# Nanobody binding to a GTP-binding protein from unclassified Cryomorphaceae

Target: MKNIPDNVVFDEYELKYDAFKKPYPTSLSSPNFEKPTIRKISTSAITILKTKFKEINNEYEELLANVKYNELVYNAKYNFKPIPGQRYYLYRKENYNFLSIIKPHEWNQEFIGSFTLMSNDLWQKNS

Starting nanobody, numbered sequentially along the chain: QVQLVESGGGLVQAGGSLRLSCAASGRTSSLENTGWFRQAPGKEREIVGAIWNVLDTTYYADSVRGRVTISRDYAQNTVYLQMNSLKPEDTAVYYCAARTRAKVRPRIDEDEVDYWGQGTQVTVSS

All structures and outcomes here are predictions from a structural model, unverified by measurement.

## CDR2 and CDR3 along the target helix

Trial 1 puts leucine in place of Trp52 and phenylalanine in place of Val54 in the starting design, the first reference. Both original residues rest on target Tyr69; Trp52 also touches target Lys68, and Val54 makes a backbone hydrogen bond to target Arg92. The predicted effect on binding is strongly negative. No reliable pose emerges. Phenylalanine may crowd the site, but either substitution could be responsible.

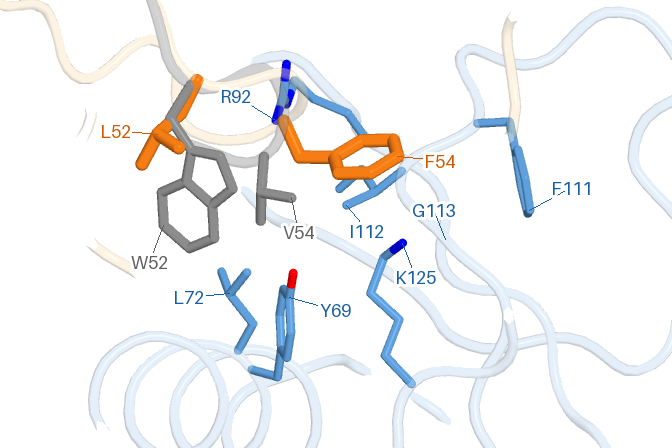
Leucine at 52 and phenylalanine at 54, overlaid on the reference pose near target Tyr69, Leu72 and Arg92, with old side chains gray, new ones orange and target residues blue. Dashes in these pictures mark polar contacts in a single prediction; the description keeps to bonds found in a majority of the models.

Trial 2 puts proline in place of Ala102, which only grazes target Glu61, Ala65 and Tyr69. It would seem that proline leaves predicted affinity higher, and this variant becomes the reference. Pro102 packs against target Glu62 and Ala65, binder Trp52 reaches that same alanine, and binder Val104 gains a backbone hydrogen bond to target Glu61. The compact ring probably stiffens CDR3 in a shape that suits the helix.

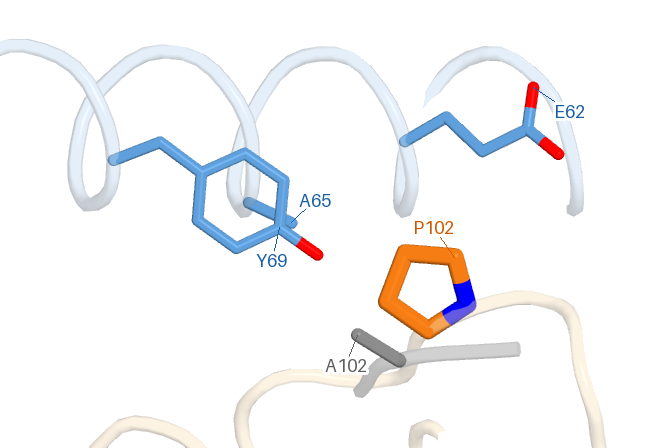
Proline in place of Ala102, beside target Glu62, Ala65 and Tyr69.

Trial 3 puts alanine in place of Asn53, which brushes target Arg92, and phenylalanine in place of Pro102, which lies on target Glu62 and Ala65. Modelled binding, given this pair, drops sharply. The complex has no dependable pose. Trading proline's rigidity for bulk so close to the helix is a plausible cause, though the alanine may contribute.

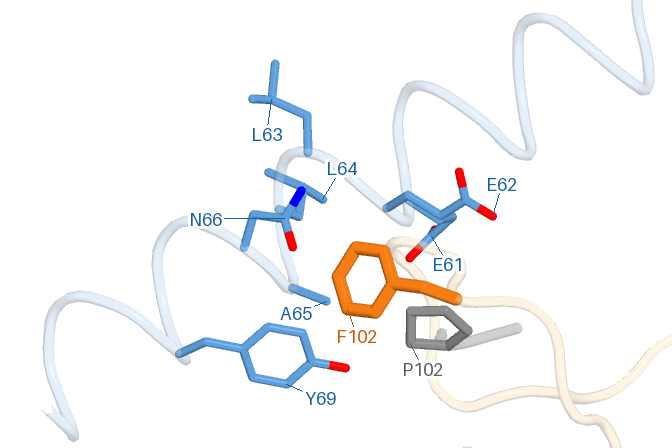
Phenylalanine in place of Pro102, overlaid on the reference pose near target Glu62, Ala65 and Tyr69.

Trial 4 puts asparagine in place of Trp52, which covers target Ala65, Lys68 and Tyr69, and isoleucine in place of Val54, which contacts target Tyr69 and Arg92. The variant's predicted engagement with the target likely remains steady, and the reference stands. Asn52 hardly reaches the target and CDR3 loses some contact. However, Ile54 keeps valine's contacts and adds target Lys125, while binder Ser29 hydrogen-bonds to target Lys125 and Ser127. Gains and losses may cancel.

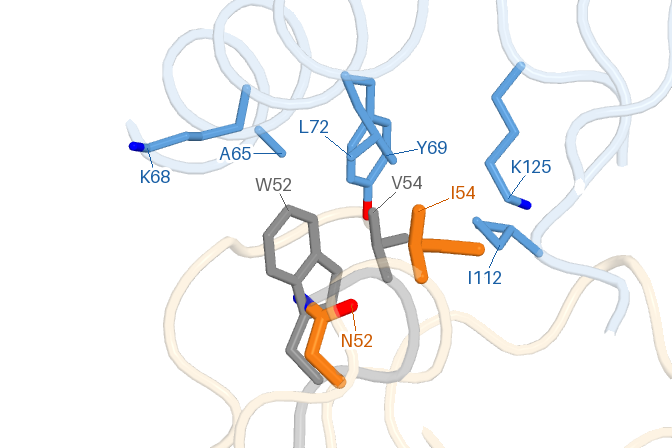
Asparagine at 52 and isoleucine at 54, with target Ala65, Lys68, Tyr69 and Lys125.

Trial 5 again puts isoleucine in place of Val54, now with leucine in place of Val104, which sits on target Leu64 and Ala65 and bonds through its backbone to target Glu61. The computed effect on binding is heavily negative. The model finds no convincing pose. Since Ile54 is tolerated alongside Asn52, suspicion falls on Leu104, which may be too long for this spot on the helix.

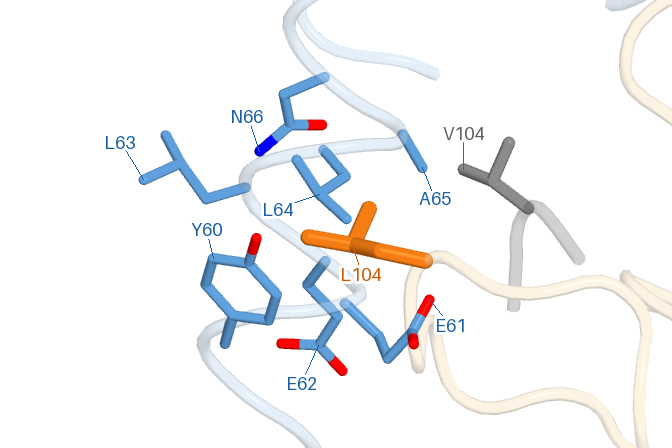
Leucine in place of Val104, overlaid on the reference pose near target Glu61, Leu64 and Ala65.

Trial 6 puts aspartate in place of Trp52, which spans target Ala65, Lys68 and Tyr69, and proline in place of Lys103, which leans on target Glu61. It would seem that the pair leaves predicted affinity far lower. No pose is trustworthy. Burying a charge at 52 could be costly, and a second consecutive proline could distort CDR3.

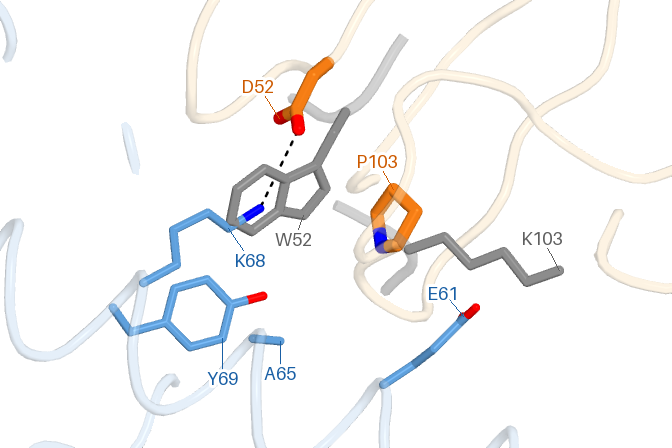
Aspartate at 52 and proline at 103, with target Glu61, Ala65, Lys68 and Tyr69.

Trial 7 returns to asparagine in place of Trp52, over the same target patch, and adds serine in place of Thr57, which has no lasting target contact. Predicted binding stays level, and neither substitution is kept. Asn52 only skims target Tyr69 and Ser57 stays clear. Binder Leu55 moves from target Leu72 to Tyr69, and binder Asp56 forms a salt bridge with target Arg92, perhaps offsetting the lost tryptophan packing.

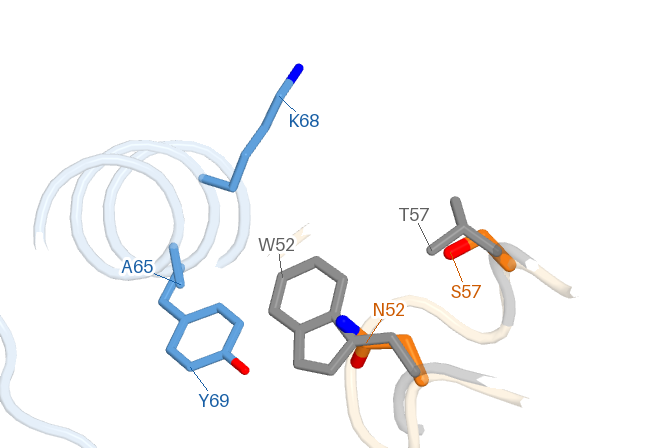
Asparagine at 52 and serine at 57, with target Ala65, Lys68 and Tyr69.

## Polar contacts around the helix

Trial 8 puts aspartate in place of Glu32 and arginine in place of Lys103. Glu32 hydrogen-bonds to target Tyr69 and forms a salt bridge with target Lys125, while Lys103 touches target Glu61. The variant's modelled engagement likely fades considerably. The pose shifts, and although Arg103 still meets the target glutamate, Asp32 loses both bonds. Aspartate carries the same charge but, one carbon shorter, probably lacks the reach.

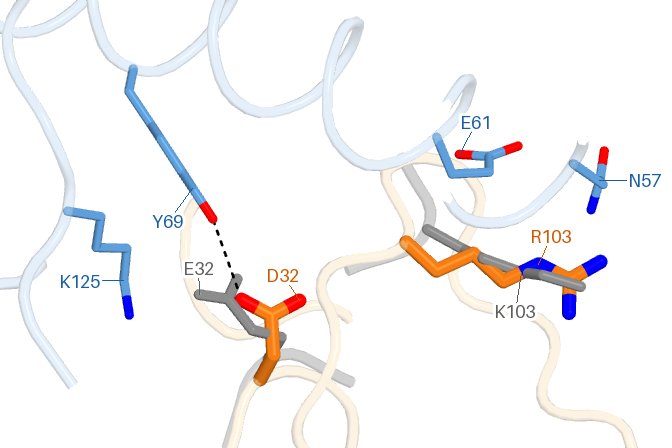
Aspartate at 32 and arginine at 103, with target Glu61, Tyr69 and Lys125.

Trial 9 puts asparagine in place of Asp56 and serine in place of Thr57, neither of which holds a steady target contact. The predicted effect on binding is positive, and both substitutions enter the reference. Asn56 lightly touches target Arg92 and Glu110, while Ser57 remains unengaged. Binder Asn53 gains a backbone hydrogen bond to target Arg92, and binder Val104 packs on target Lys68. Removing a negative charge near target Glu110 may help, though the asparagine is not tested alone.

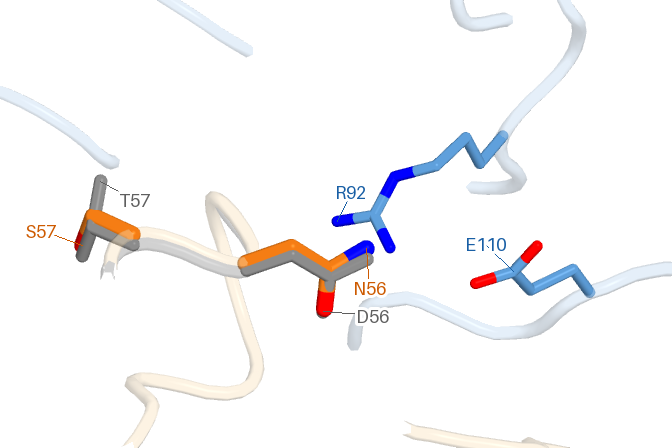
Asparagine at 56 and serine at 57, with target Arg92 and Glu110.

Trial 10 puts aspartate in place of both Leu31, which makes no persistent contact, and Glu112, which grazes target Asn57 and Asn58. It would seem that this leaves predicted affinity where it was, so the reference stays. Asp31 remains out of contact, and Asp112 forms a salt bridge with target Lys54. Exposed ion pairs compete with water, which may explain why this one adds little.

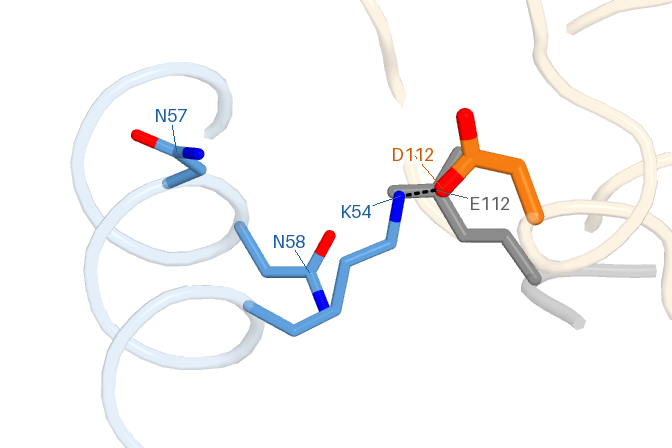
Aspartate in place of Glu112, near target Lys54, Asn57 and Asn58.

## The CDR2 tip and the far end of CDR3

Trial 11 puts alanine in place of Leu55, which lies against target Lys68 and Leu72. Computed binding, given this substitution, stays about level, and leucine is retained. Ala55 only brushes target Lys68 and Arg92, and binder Val104 loses its contact with that lysine. The leucine's packing apparently contributes little.

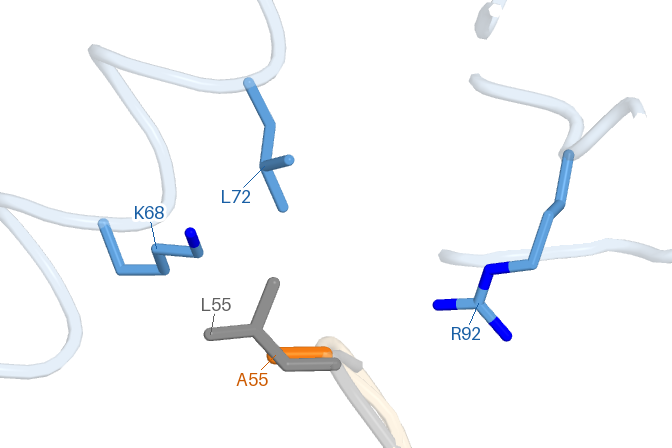
Alanine in place of Leu55, with target Lys68, Leu72 and Arg92.

Trial 12 puts asparagine in place of Trp52, again over target Ala65, Lys68 and Tyr69, and leucine in place of Asp111, which forms a salt bridge with target Lys54. The variant's predicted engagement likely fades. Asn52 has no stable contact, and Leu111 offers the target lysine only a backbone hydrogen bond. Binder Asn53 and Arg99 lose hydrogen bonds to target Arg92 and Asn58, respectively. As Asn52 is tolerated twice before, the missing acid is the likelier cause, though the reference has since changed.

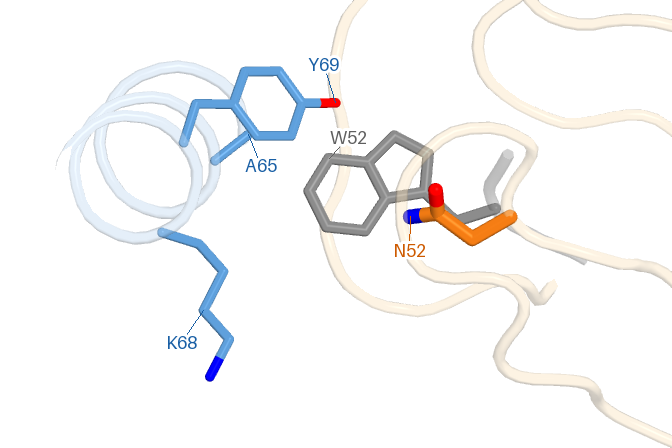
Asparagine in place of Trp52, with target Ala65, Lys68 and Tyr69.

Trial 13 puts aspartate in place of Glu32, the partner of target Tyr69 and Lys125, and lysine in place of Asp111, the partner of target Lys54. The expected effect on binding is severely negative. The model settles on no clear pose. Short reach at 32 and like-charge repulsion at 111 could each play a part.

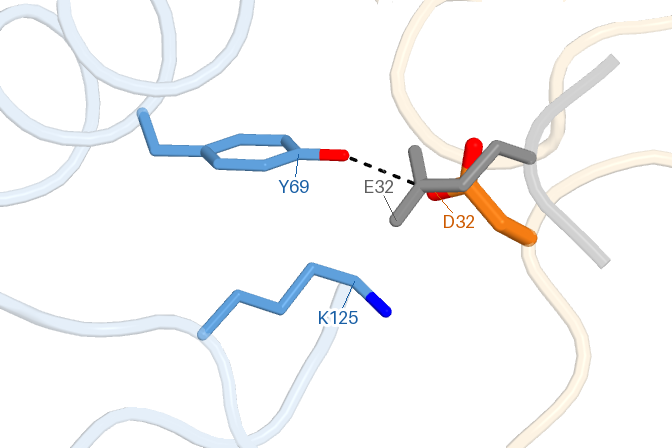
Aspartate in place of Glu32, with target Tyr69 and Lys125.

Trial 14 puts asparagine in place of Glu112, which only skims target Asn57 and Asn58. It would seem that this leaves predicted affinity much lower. There is no credible pose, and such faint original contacts do not explain why. Since aspartate is tolerated here, negative charge may matter, either near target Lys54 or for the shape of CDR3.

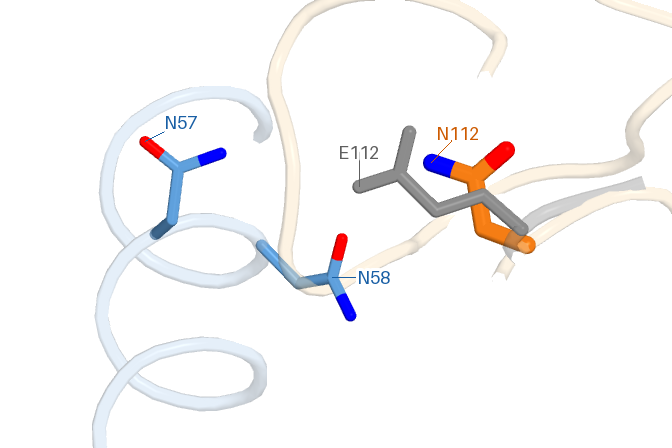
Asparagine in place of Glu112, overlaid on the reference pose near target Asn57 and Asn58.

## CDR1 and CDR2 near target Arg92

Trial 15 puts lysine in place of Thr28, which has no steady contact, and tryptophan in place of Asn53, whose backbone bonds to target Arg92. Predicted binding, given this pair, rises, and the variant becomes the reference. Lys28 stays clear and Trp53 simply keeps the backbone bond. Binder Glu32 now packs against target Tyr69 and Lys125, binder Asn56 hydrogen-bonds to target Glu110, and framework Arg72 no longer sits close to the like-charged target Arg92. The benefit is probably indirect and cannot be assigned to either substitution.

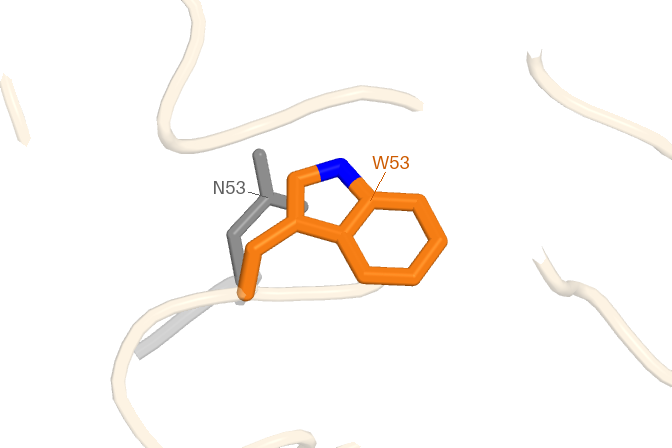
Tryptophan in place of Asn53, with no target residue near enough to be drawn.

## The interface as a whole

The trial 15 variant is the best overall, with a confidently modelled interface and far better predicted binding than the start. It carries Lys28, Trp53, Asn56, Ser57 and Pro102.

Final nanobody: QVQLVESGGGLVQAGGSLRLSCAASGRKSSLENTGWFRQAPGKEREIVGAIWWVLNSTYYADSVRGRVTISRDYAQNTVYLQMNSLKPEDTAVYYCAARTRPKVRPRIDEDEVDYWGQGTQVTVSS

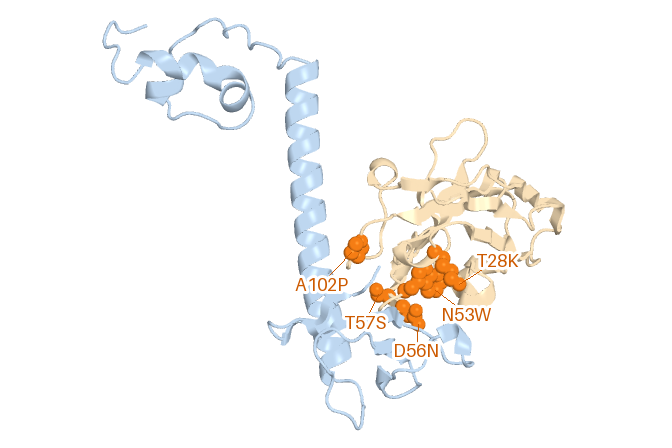
The final complex, with the target pale blue, the binder pale orange and the changed side chains as orange spheres.

The predictions favor a CDR3 that fits closely against target Glu61 to Lys68, with rigid proline at binder position 102, lysine at 103 and compact valine at 104. Binder Arg99 and Arg101 add polar contacts with target Glu55, Asn58 and Glu62. Target Tyr69 is met by binder Trp52, Val54 and Glu32, whose long acidic side chain also reaches target Lys125. CDR2 holds target Arg92 through backbone bonds at 53 and 54, and neutral Asn56 suits target Glu110. Binder Leu55, and in some settings Trp52, can shrink at little predicted cost.

The predictions also favor keeping acids at binder positions 111 and 112, although neither is a steady contact in the final model. Removing the charge at 112 is the clearest thing to avoid. Aspartate at 32 or 52, phenylalanine at 54 or 102, proline at 103 and leucine at 104 also look risky, though each is tested only alongside another substitution.